Q: The target is large ribosomal subunit protein eL19 from the TACK group: MNLRSKKELVARTLGVGVSRIKLMPEAAERISDAITRDEIRSLVKEKAIIVLQKRGVSRARVKKDKRSGPGSRKGSKGARQGKKEVWVKKVRALRRHLKYLLEHGIISKENYKKLYRWVKGGQIRTIKRLDEVAKELGRRGE

The starting minibinder is: EENLYEVFMQALINNGLSEDEAFDLMDEIHDVMEDVDPDDEQELFDRFYALLMEAGVSEDDSIDLSIEMIAFFHELIEMAAEDAQ

Folding the sequences together gives this model.
């Protein structure tokens, strides 16, 4: 099966246009006539198959589809939306507390950036832990 | 232990961004995570890709990073949900 045929198979399986498919070299070797839908999904997850955005089109401009008004919203949230709301609440609280520490001189600008990266990376997930790490950095940095 | 946030920072720096520019771009990436339904993977991809391309990240890296950032986002929200139980 040649590269063009492999792209067409993947495109049909994923429901996207063939021009949006990029096959990494390792994926090209793995794709055959007998490949299953689940195997194609695994290759996408491994980043061996890439689904490209349409060239030159910003998805923020999808509002030119007038049918996407408020009444066309899905009837339910996605499976992860409730978990996201928990995460957003926690991250905003951590960010507010970290800014408080910086503004009141409790941490340096250098330590603020370090702590900020750990909060955004998910390594610090509670205000108690943030305070503990900030104190540890202060003792070592002083 | 390897932090995915730091992997993204290093990839941005390798694409020519300063550390401060990469830091600011990751903050914009995080803002998208706060705004978009985590199951709307096409919207997440489109938003991340546009930000990365505007910052001068190569097209190949912009595609790869956008996909990885979706997976990272899903990990972050799973950890937060587990902590809340």
């Amino acid at each position: 099966m040649n590269l063009r045929s492999k792209k067409e198979l993947v495109a049909r399986t994923l429901g996207v246009g063939v021009s949006r498919i990029k096959l990494m070299p390792e994926a090209a070797e793995r794709i055959s006539d007998a490949i299953t839908r689940d195997e194609i999904r695994s290759l996408v997850k491994e980043k061996a198959i890439i689904v490209l955005q349409k060239r030159g089109v910003s998805r923020a401009r999808v509002k030119k589809d007038k049918r996407s008004g408020p009444g066309s919203r899905k009837g339910s949230k996605g499976a992860r939306q409730g978990k996201k709301e928990v995460w957003v609440k926690k991250v905003r609280a951590l960010r507010r507390h970290l800014k408080y520490l910086l503004e009141h001189g409790i941490i340096s600008k250098e330590n603020y950036k370090k702590l900020y990266r750990w909060v955004k990376g998910g390594q610090i997930r509670t205000i108690k832990r943030l305070d503990e790490v900030a104190k540890e950095l202060g003792r070592r940095g002083e | 232990e390897e932090n995915l946030y730091e992997v993204f920072m290093q990839a941005l720096i390798n694409n020519g961004l300063s550390e401060d520019e990469a830091f600011d771009l990751m903050d914009e990436i995080h803002d998208v995570m706060e705004d978009v339904d985590p199951d709307d993977e096409q919207e997440l991809f489109d938003r991340f890709y546009a930000l990365l391309m505007e910052a001068g990240v190569s097209e190949d890296d912009s595609i790869d990073l956008s996909i990885e950032m979706i997976a990272f986002f899903h990990e972050l929200i799973e950890m937060a949900a587990e902590d809340a139980q």

A: All structures and outcomes here are computed rather than measured, so each binding change reflects a variant's predicted interface.

Q: Round 1 gives the binder tryptophan in place of Asp27, tyrosine in place of Glu34 and aspartate in place of Gln42. On the target, Asp27 hydrogen-bonds to Tyr116, Glu34 forms salt bridges with Arg92 and Arg95, and Gln42 grazes Arg20. Worth it?

A: Probably not; binding is predicted to fall sharply. No reliable pose emerges, though trading helix 2 acids for bulky rings plausibly suits this basic surface poorly.

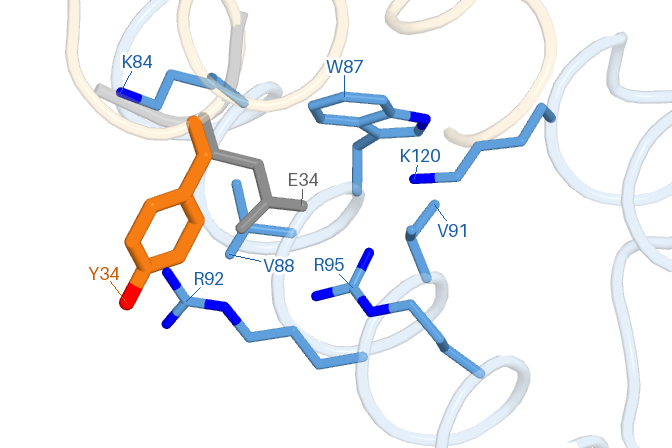
Tyrosine in place of Glu34, overlaid on the earlier pose near target Arg92 and Arg95 (old side chain gray, new orange, target residues blue). Dashes in these pictures mark polar contacts in a single prediction; the text goes by what most predictions agree on, which may be fewer bonds.

Q: Round 2 has phenylalanine in place of His30 and methionine in place of Glu75. His30, in helix 2, rests against target Trp87 and Lys120, hydrogen-bonding to the latter's backbone; Glu75 has no steady partner. Weaker or stronger?

A: Stronger, the prediction suggests, and this becomes the incumbent. Phe30 keeps the packing without the hydrogen bond, while Met75 finds no partner. A nonpolar ring may suit the target's tryptophan better, but neither mutation is tested alone.

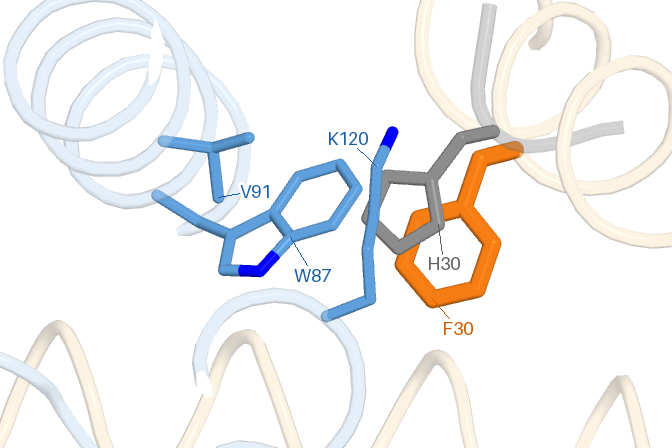
Phenylalanine in place of His30, with target Trp87 and Lys120.

Q: Briefly, round 3 and binding: tryptophan in place of Glu6, glycine in place of Asp37, aspartate in place of Glu43? Glu6, in helix 1, pairs with target Arg117, Asp37 brushes target Gln81 and Lys84, and Glu43 lies near target Asp65.

A: Predicted to impair it greatly. Trp6 lies against Arg117 without the salt bridge, and the binder shifts. That lost pairing, or a loop loosened by glycine, may outweigh relieving the repulsion at position 43.

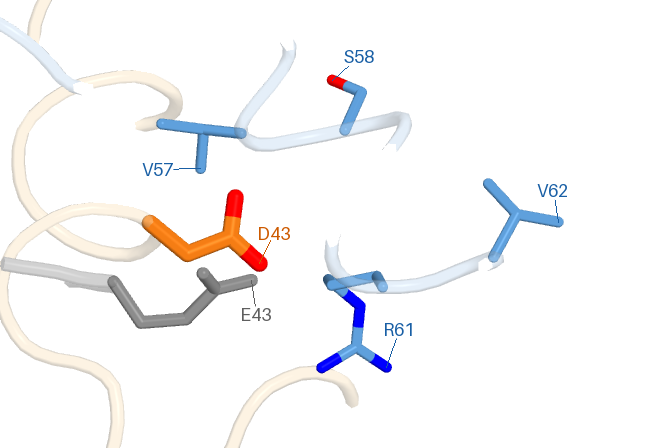
Aspartate in place of Glu43, with target Ser58 and Arg61.

Q: Round 4 tries leucine in place of Met53, which has no steady partner, and aspartate in place of Glu78, which pairs with target Lys83 from helix 4. Worth making?

A: Not for binding; no change is expected. Asp78 loses packing but keeps the salt bridge, so charge may matter more than length here. The incumbent stays.

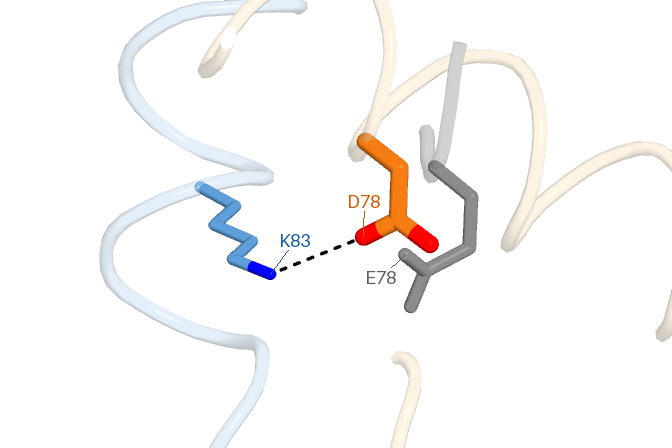
Aspartate in place of Glu78, with target Lys83.

Q: Round 5 brings phenylalanine in place of Asn3, methionine in place of Tyr5 and proline in place of Phe72. Asn3 touches target Gln123, Tyr5 covers target Arg117, Lys120 and Gly121, and Phe72 skims those last two. A weaker or stronger partner?

A: Much weaker, by prediction. Met5 only grazes that patch, while Phe3 and Pro72 lose contact. Losing tyrosine's flat ring could hurt, as could proline interrupting helix 4's backbone hydrogen bonds.

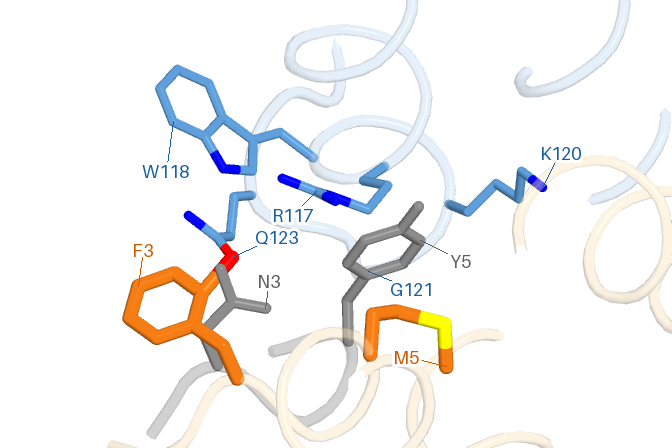
Methionine in place of Tyr5 and phenylalanine in place of Asn3, with target Arg117, Lys120 and Gln123.

Q: In short, what about round 6: tryptophan in place of Asp35, threonine in place of Met53, tryptophan in place of Leu76? Asp35 grazes target Lys84, Met53 lacks a partner, and Leu76, in helix 4, meets target Trp87.

A: It impairs predicted binding. Trp76 additionally reaches target Lys90, Gly122 and Arg125, but the pose moves and binder Ile77 leaves target Arg80. The added bulk may displace existing packing.

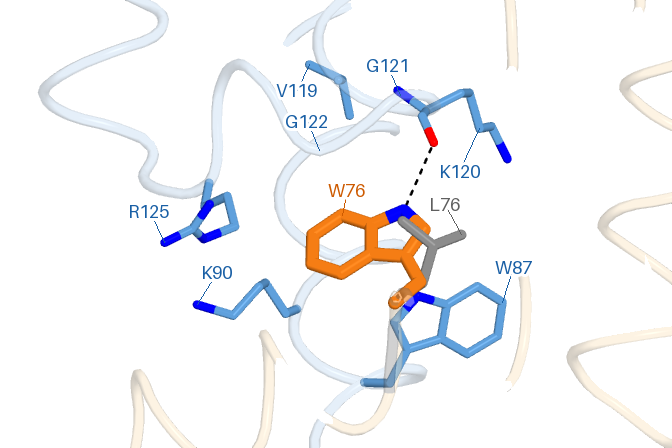
Tryptophan in place of Leu76, the old binder overlaid on the new pose, with target Trp87, Lys90 and Arg125.

Q: Round 7 combines proline in place of Phe72, at the edge of target Lys120 and Gly121, with valine in place of Leu76, against target Trp87. Worthwhile?

A: Probably not; a large loss is predicted, with no dependable pose. Both variants carrying Pro72 fare badly, consistent with a disrupted helix 4, though valine may contribute.

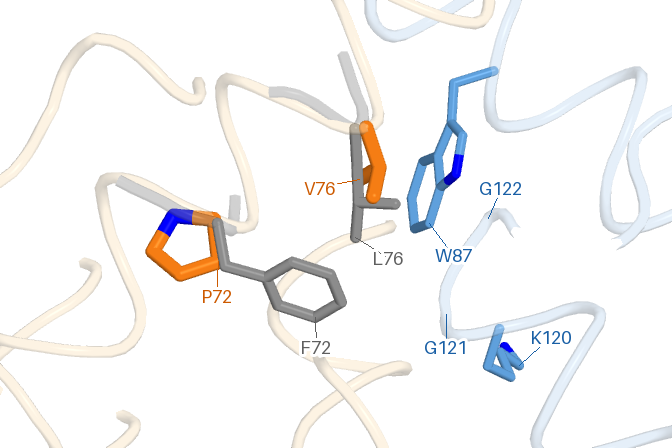
Valine in place of Leu76 and proline in place of Phe72, with target Trp87 and Lys120.

Q: Round 8 puts aspartate in place of Glu34 and glutamate in place of Ala84. Glu34 reaches target Trp87, Arg92 and Arg95; Ala84, near the binder's end, brushes target Val86. Stronger or weaker?

A: Weaker, as modelled. Although Glu84 settles against Val86, Asp34 loses Trp87 and Arg95 while keeping Arg92. Position 34 seems to need reach as well as charge.

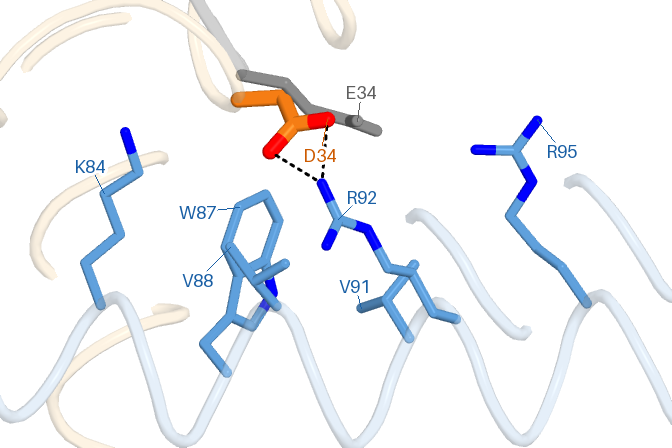
Aspartate in place of Glu34, with target Trp87, Arg92 and Arg95.

Q: Round 9 uses glutamine in place of Asp39, phenylalanine in place of Tyr49 and valine in place of Ala81. From a loop, Asp39 pairs with target Arg80 and hydrogen-bonds to nearby backbone. Tyr49 touches target Gln53, and Ala81 target Lys83. The effect, briefly?

A: Predicted binding suffers. Gln39 loses the salt bridge and hydrogen bonds, Phe49 only skims Gln53, and Val81 retains Lys83. Neutralizing the loop's anchor is a plausible cause.

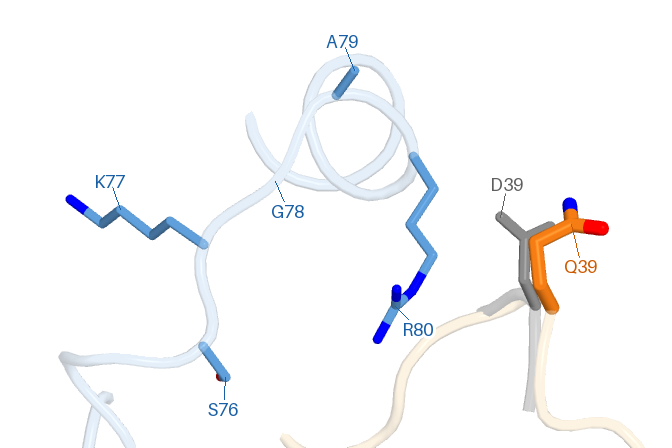
Glutamine in place of Asp39, with target Ala79 and Arg80.

Q: Round 10 offers glutamine in place of Pro38 and tryptophan in place of Asp83. Pro38 nestles against target Arg80, Gln81 and Lys84; Asp83, late in helix 4, pairs with target Lys90 and Arg125. Worth it?

A: Probably not; expected binding drops steeply. Gln38 trades its packing for a hydrogen bond to target Arg80's backbone, and Trp83 touches its partners without salt bridges. Both loop rigidity and charge pairing may matter.

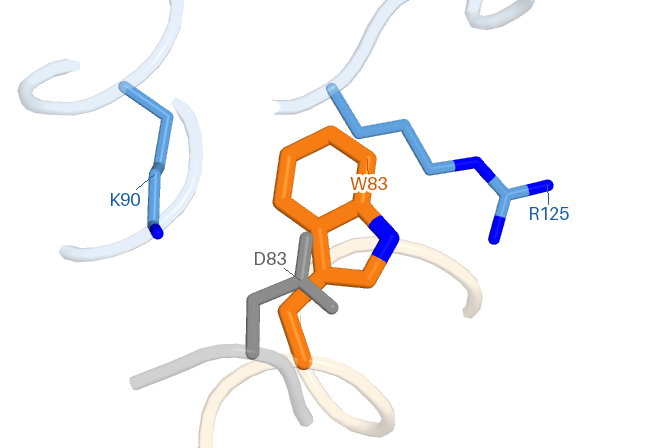
Tryptophan in place of Asp83, with target Lys90 and Arg125.

Q: Round 11 has aspartate in place of Tyr49, which meets target Gln53 from helix 3, and isoleucine in place of Phe73, which meets target Lys84 and Trp87 from helix 4. Weaker or stronger?

A: Far weaker, the prediction indicates. Neither replacement holds a steady contact, and the pose shifts. The smaller side chains probably cannot fill the space the rings occupy.

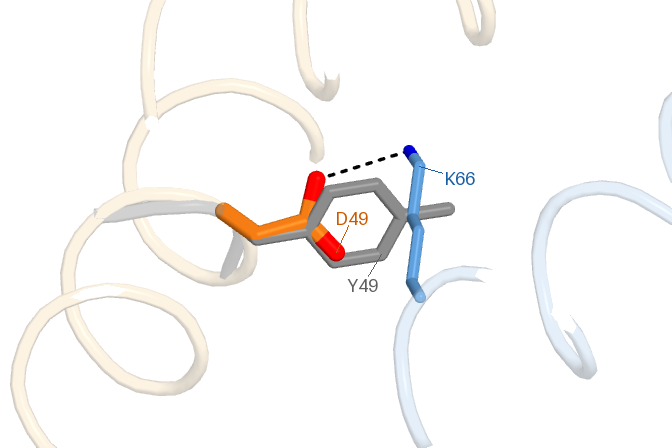
Aspartate in place of Tyr49, the old binder overlaid on the new pose, with target Lys66.

Q: Briefly, round 12: proline in place of Glu1, glutamate in place of Asp27, glutamate in place of Asp35? Asp27 bonds to target Tyr116 and Lys120, while Glu1 and Asp35 graze target Gln123 and Lys84, respectively.

A: It improves predicted binding, and all three join the incumbent. Glu27 keeps its bonds and adds packing against Tyr116, Glu35 still grazes Lys84, and Pro1 has no partner. A longer acid may fit position 27 better, though the pose also shifts and some contacts disappear.

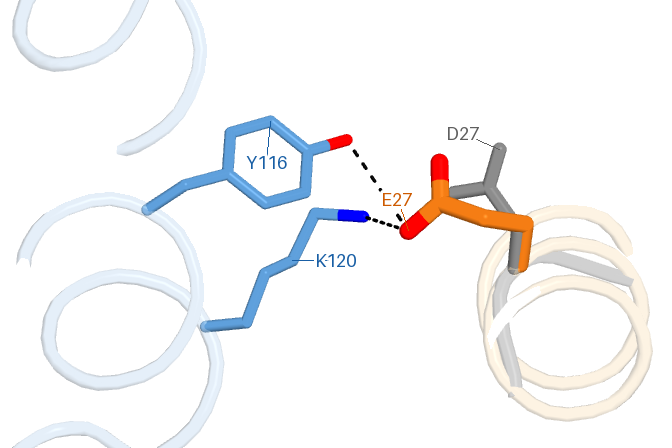
Glutamate in place of Asp27, the old binder overlaid on the new pose, with target Tyr116 and Lys120.

Q: Round 13 tries proline in place of Glu2, asparagine in place of Asp24 and arginine in place of Glu28. Only Glu2 touches the target, lightly, at Gln123. Worth doing?

A: Not for binding; little change is expected, so the incumbent stands. Helix 4 gains contacts in a shifted pose, but the mutated positions remain peripheral, perhaps explaining their tolerance.

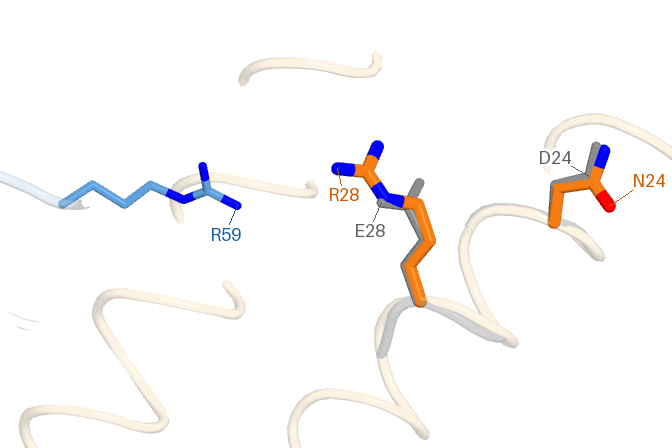
Arginine in place of Glu28 and asparagine in place of Asp24, the old binder overlaid on the new pose, with target Arg59.

Q: Round 14 brings isoleucine in place of Met9, glutamine in place of Glu19 and glutamate in place of Asp83. Met9 lies against target Arg117, Glu19 pairs with it, and Asp83 pairs with target Arg125. Stronger or weaker?

A: Much weaker, as computed. Ile9 loses Arg117 and Gln19 merely brushes it, while Glu83 keeps its salt bridge. Loosening the hold of helices 1 and 2 on Arg117 is the likelier explanation.

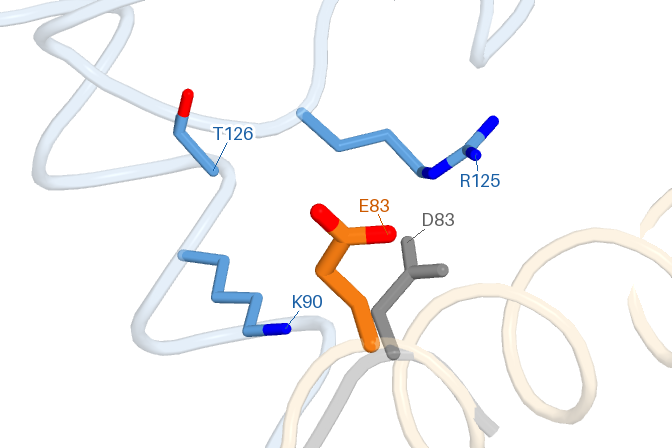
Glutamate in place of Asp83, the old binder overlaid on the new pose, with target Arg125 and Thr126.

Q: In brief, round 15: glycine in place of Ala50, which lacks a partner, and isoleucine in place of Met79, which touches target Arg125?

A: It impairs modelled binding. Ile79 retains Arg125, but the shifted pose brings binder Arg47 near target Arg59. That repulsion, or glycine destabilizing helix 3, could be responsible.

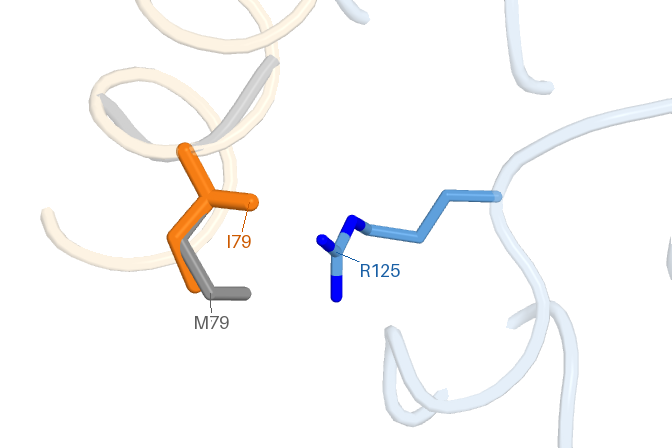
Isoleucine in place of Met79, the old binder overlaid on the new pose, with target Arg125.

Q: Round 16 pairs aspartate in place of Asn3, which touches target Gln123 from the opening loop, with arginine in place of partnerless Glu28. Worth it?

A: Probably, yes. A gain is predicted, and both enter the incumbent. Their own contacts are unchanged and don't explain it. However, the pose shifts: binder Phe45 meets target Val16, and binder Asp46 and Asp64 pair with target Arg20 and Arg41, respectively.

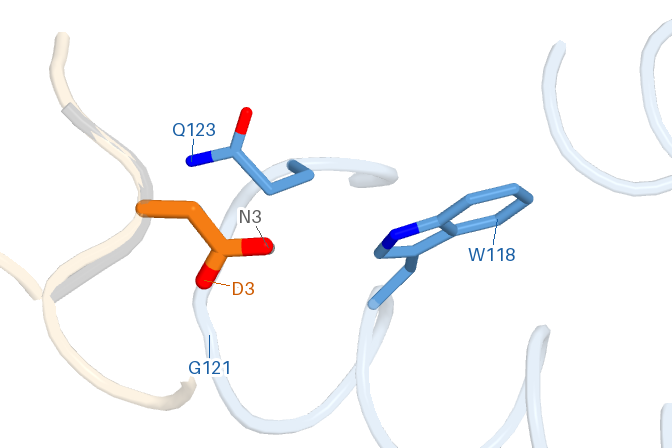
Aspartate in place of Asn3, the old binder overlaid on the new pose, with target Gln123.

Q: Round 17 has alanine in place of Val7, glycine in place of Arg47 and glycine in place of Ala50. None steadily touches the target. Weaker or stronger?

A: Weaker, by prediction, so the incumbent remains. The replacements make no steady contacts either; glycines may destabilize helix 3, which would also fit round 15.

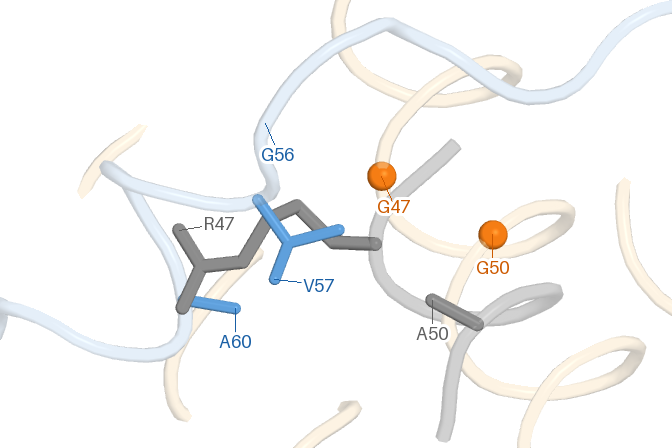
Glycine in place of both Arg47 and Ala50, with target Val57 and Ala60.

Q: Which design is best overall?

A: The round 16 variant, with a confidently modelled interface and predicted binding far above the start. It carries Pro1, Asp3, Glu27, Arg28, Phe30, Glu35 and Met75: PEDLYEVFMQALINNGLSEDEAFDLMERIFDVMEEVDPDDEQELFDRFYALLMEAGVSEDDSIDLSIEMIAFFHMLIEMAAEDAQ

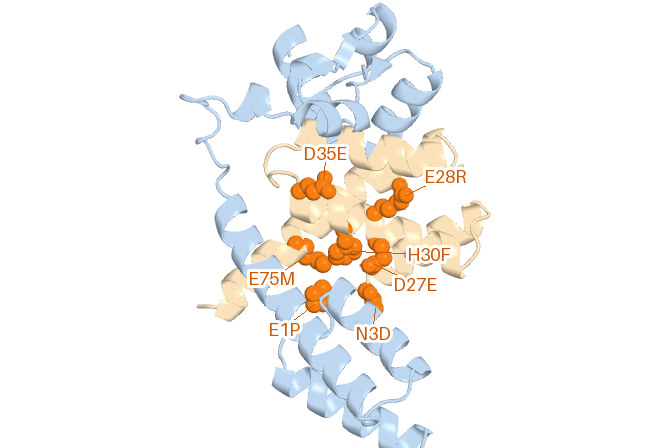
The final complex, target pale blue and binder pale orange, with side chains differing from the start as orange spheres.

Q: What does this target want from a binder?

A: The predictions favor nonpolar packing surrounded by well-placed acids, though grouped mutations leave individual credit uncertain. Binder Phe30, Met33, Phe73, Leu76 and Ile77 gather around target Trp87. Binder Tyr5, Met9, Glu6 and Glu19 hold target Arg117 through packing and charge, while binder Pro38 and Asp39 secure target Arg80.

Long acids appear best at binder position 27, facing target Tyr116 and Lys120, and position 34, facing target Arg92. Either acid seems adequate at 78, opposite target Lys83, and binder Asp83 suits target Lys90 and Arg125.

The predictions discourage replacing paired acids with neutral or aromatic residues, shrinking the interface rings, resizing Leu76, and putting proline in the middle of helix 4 or glycine in helix 3.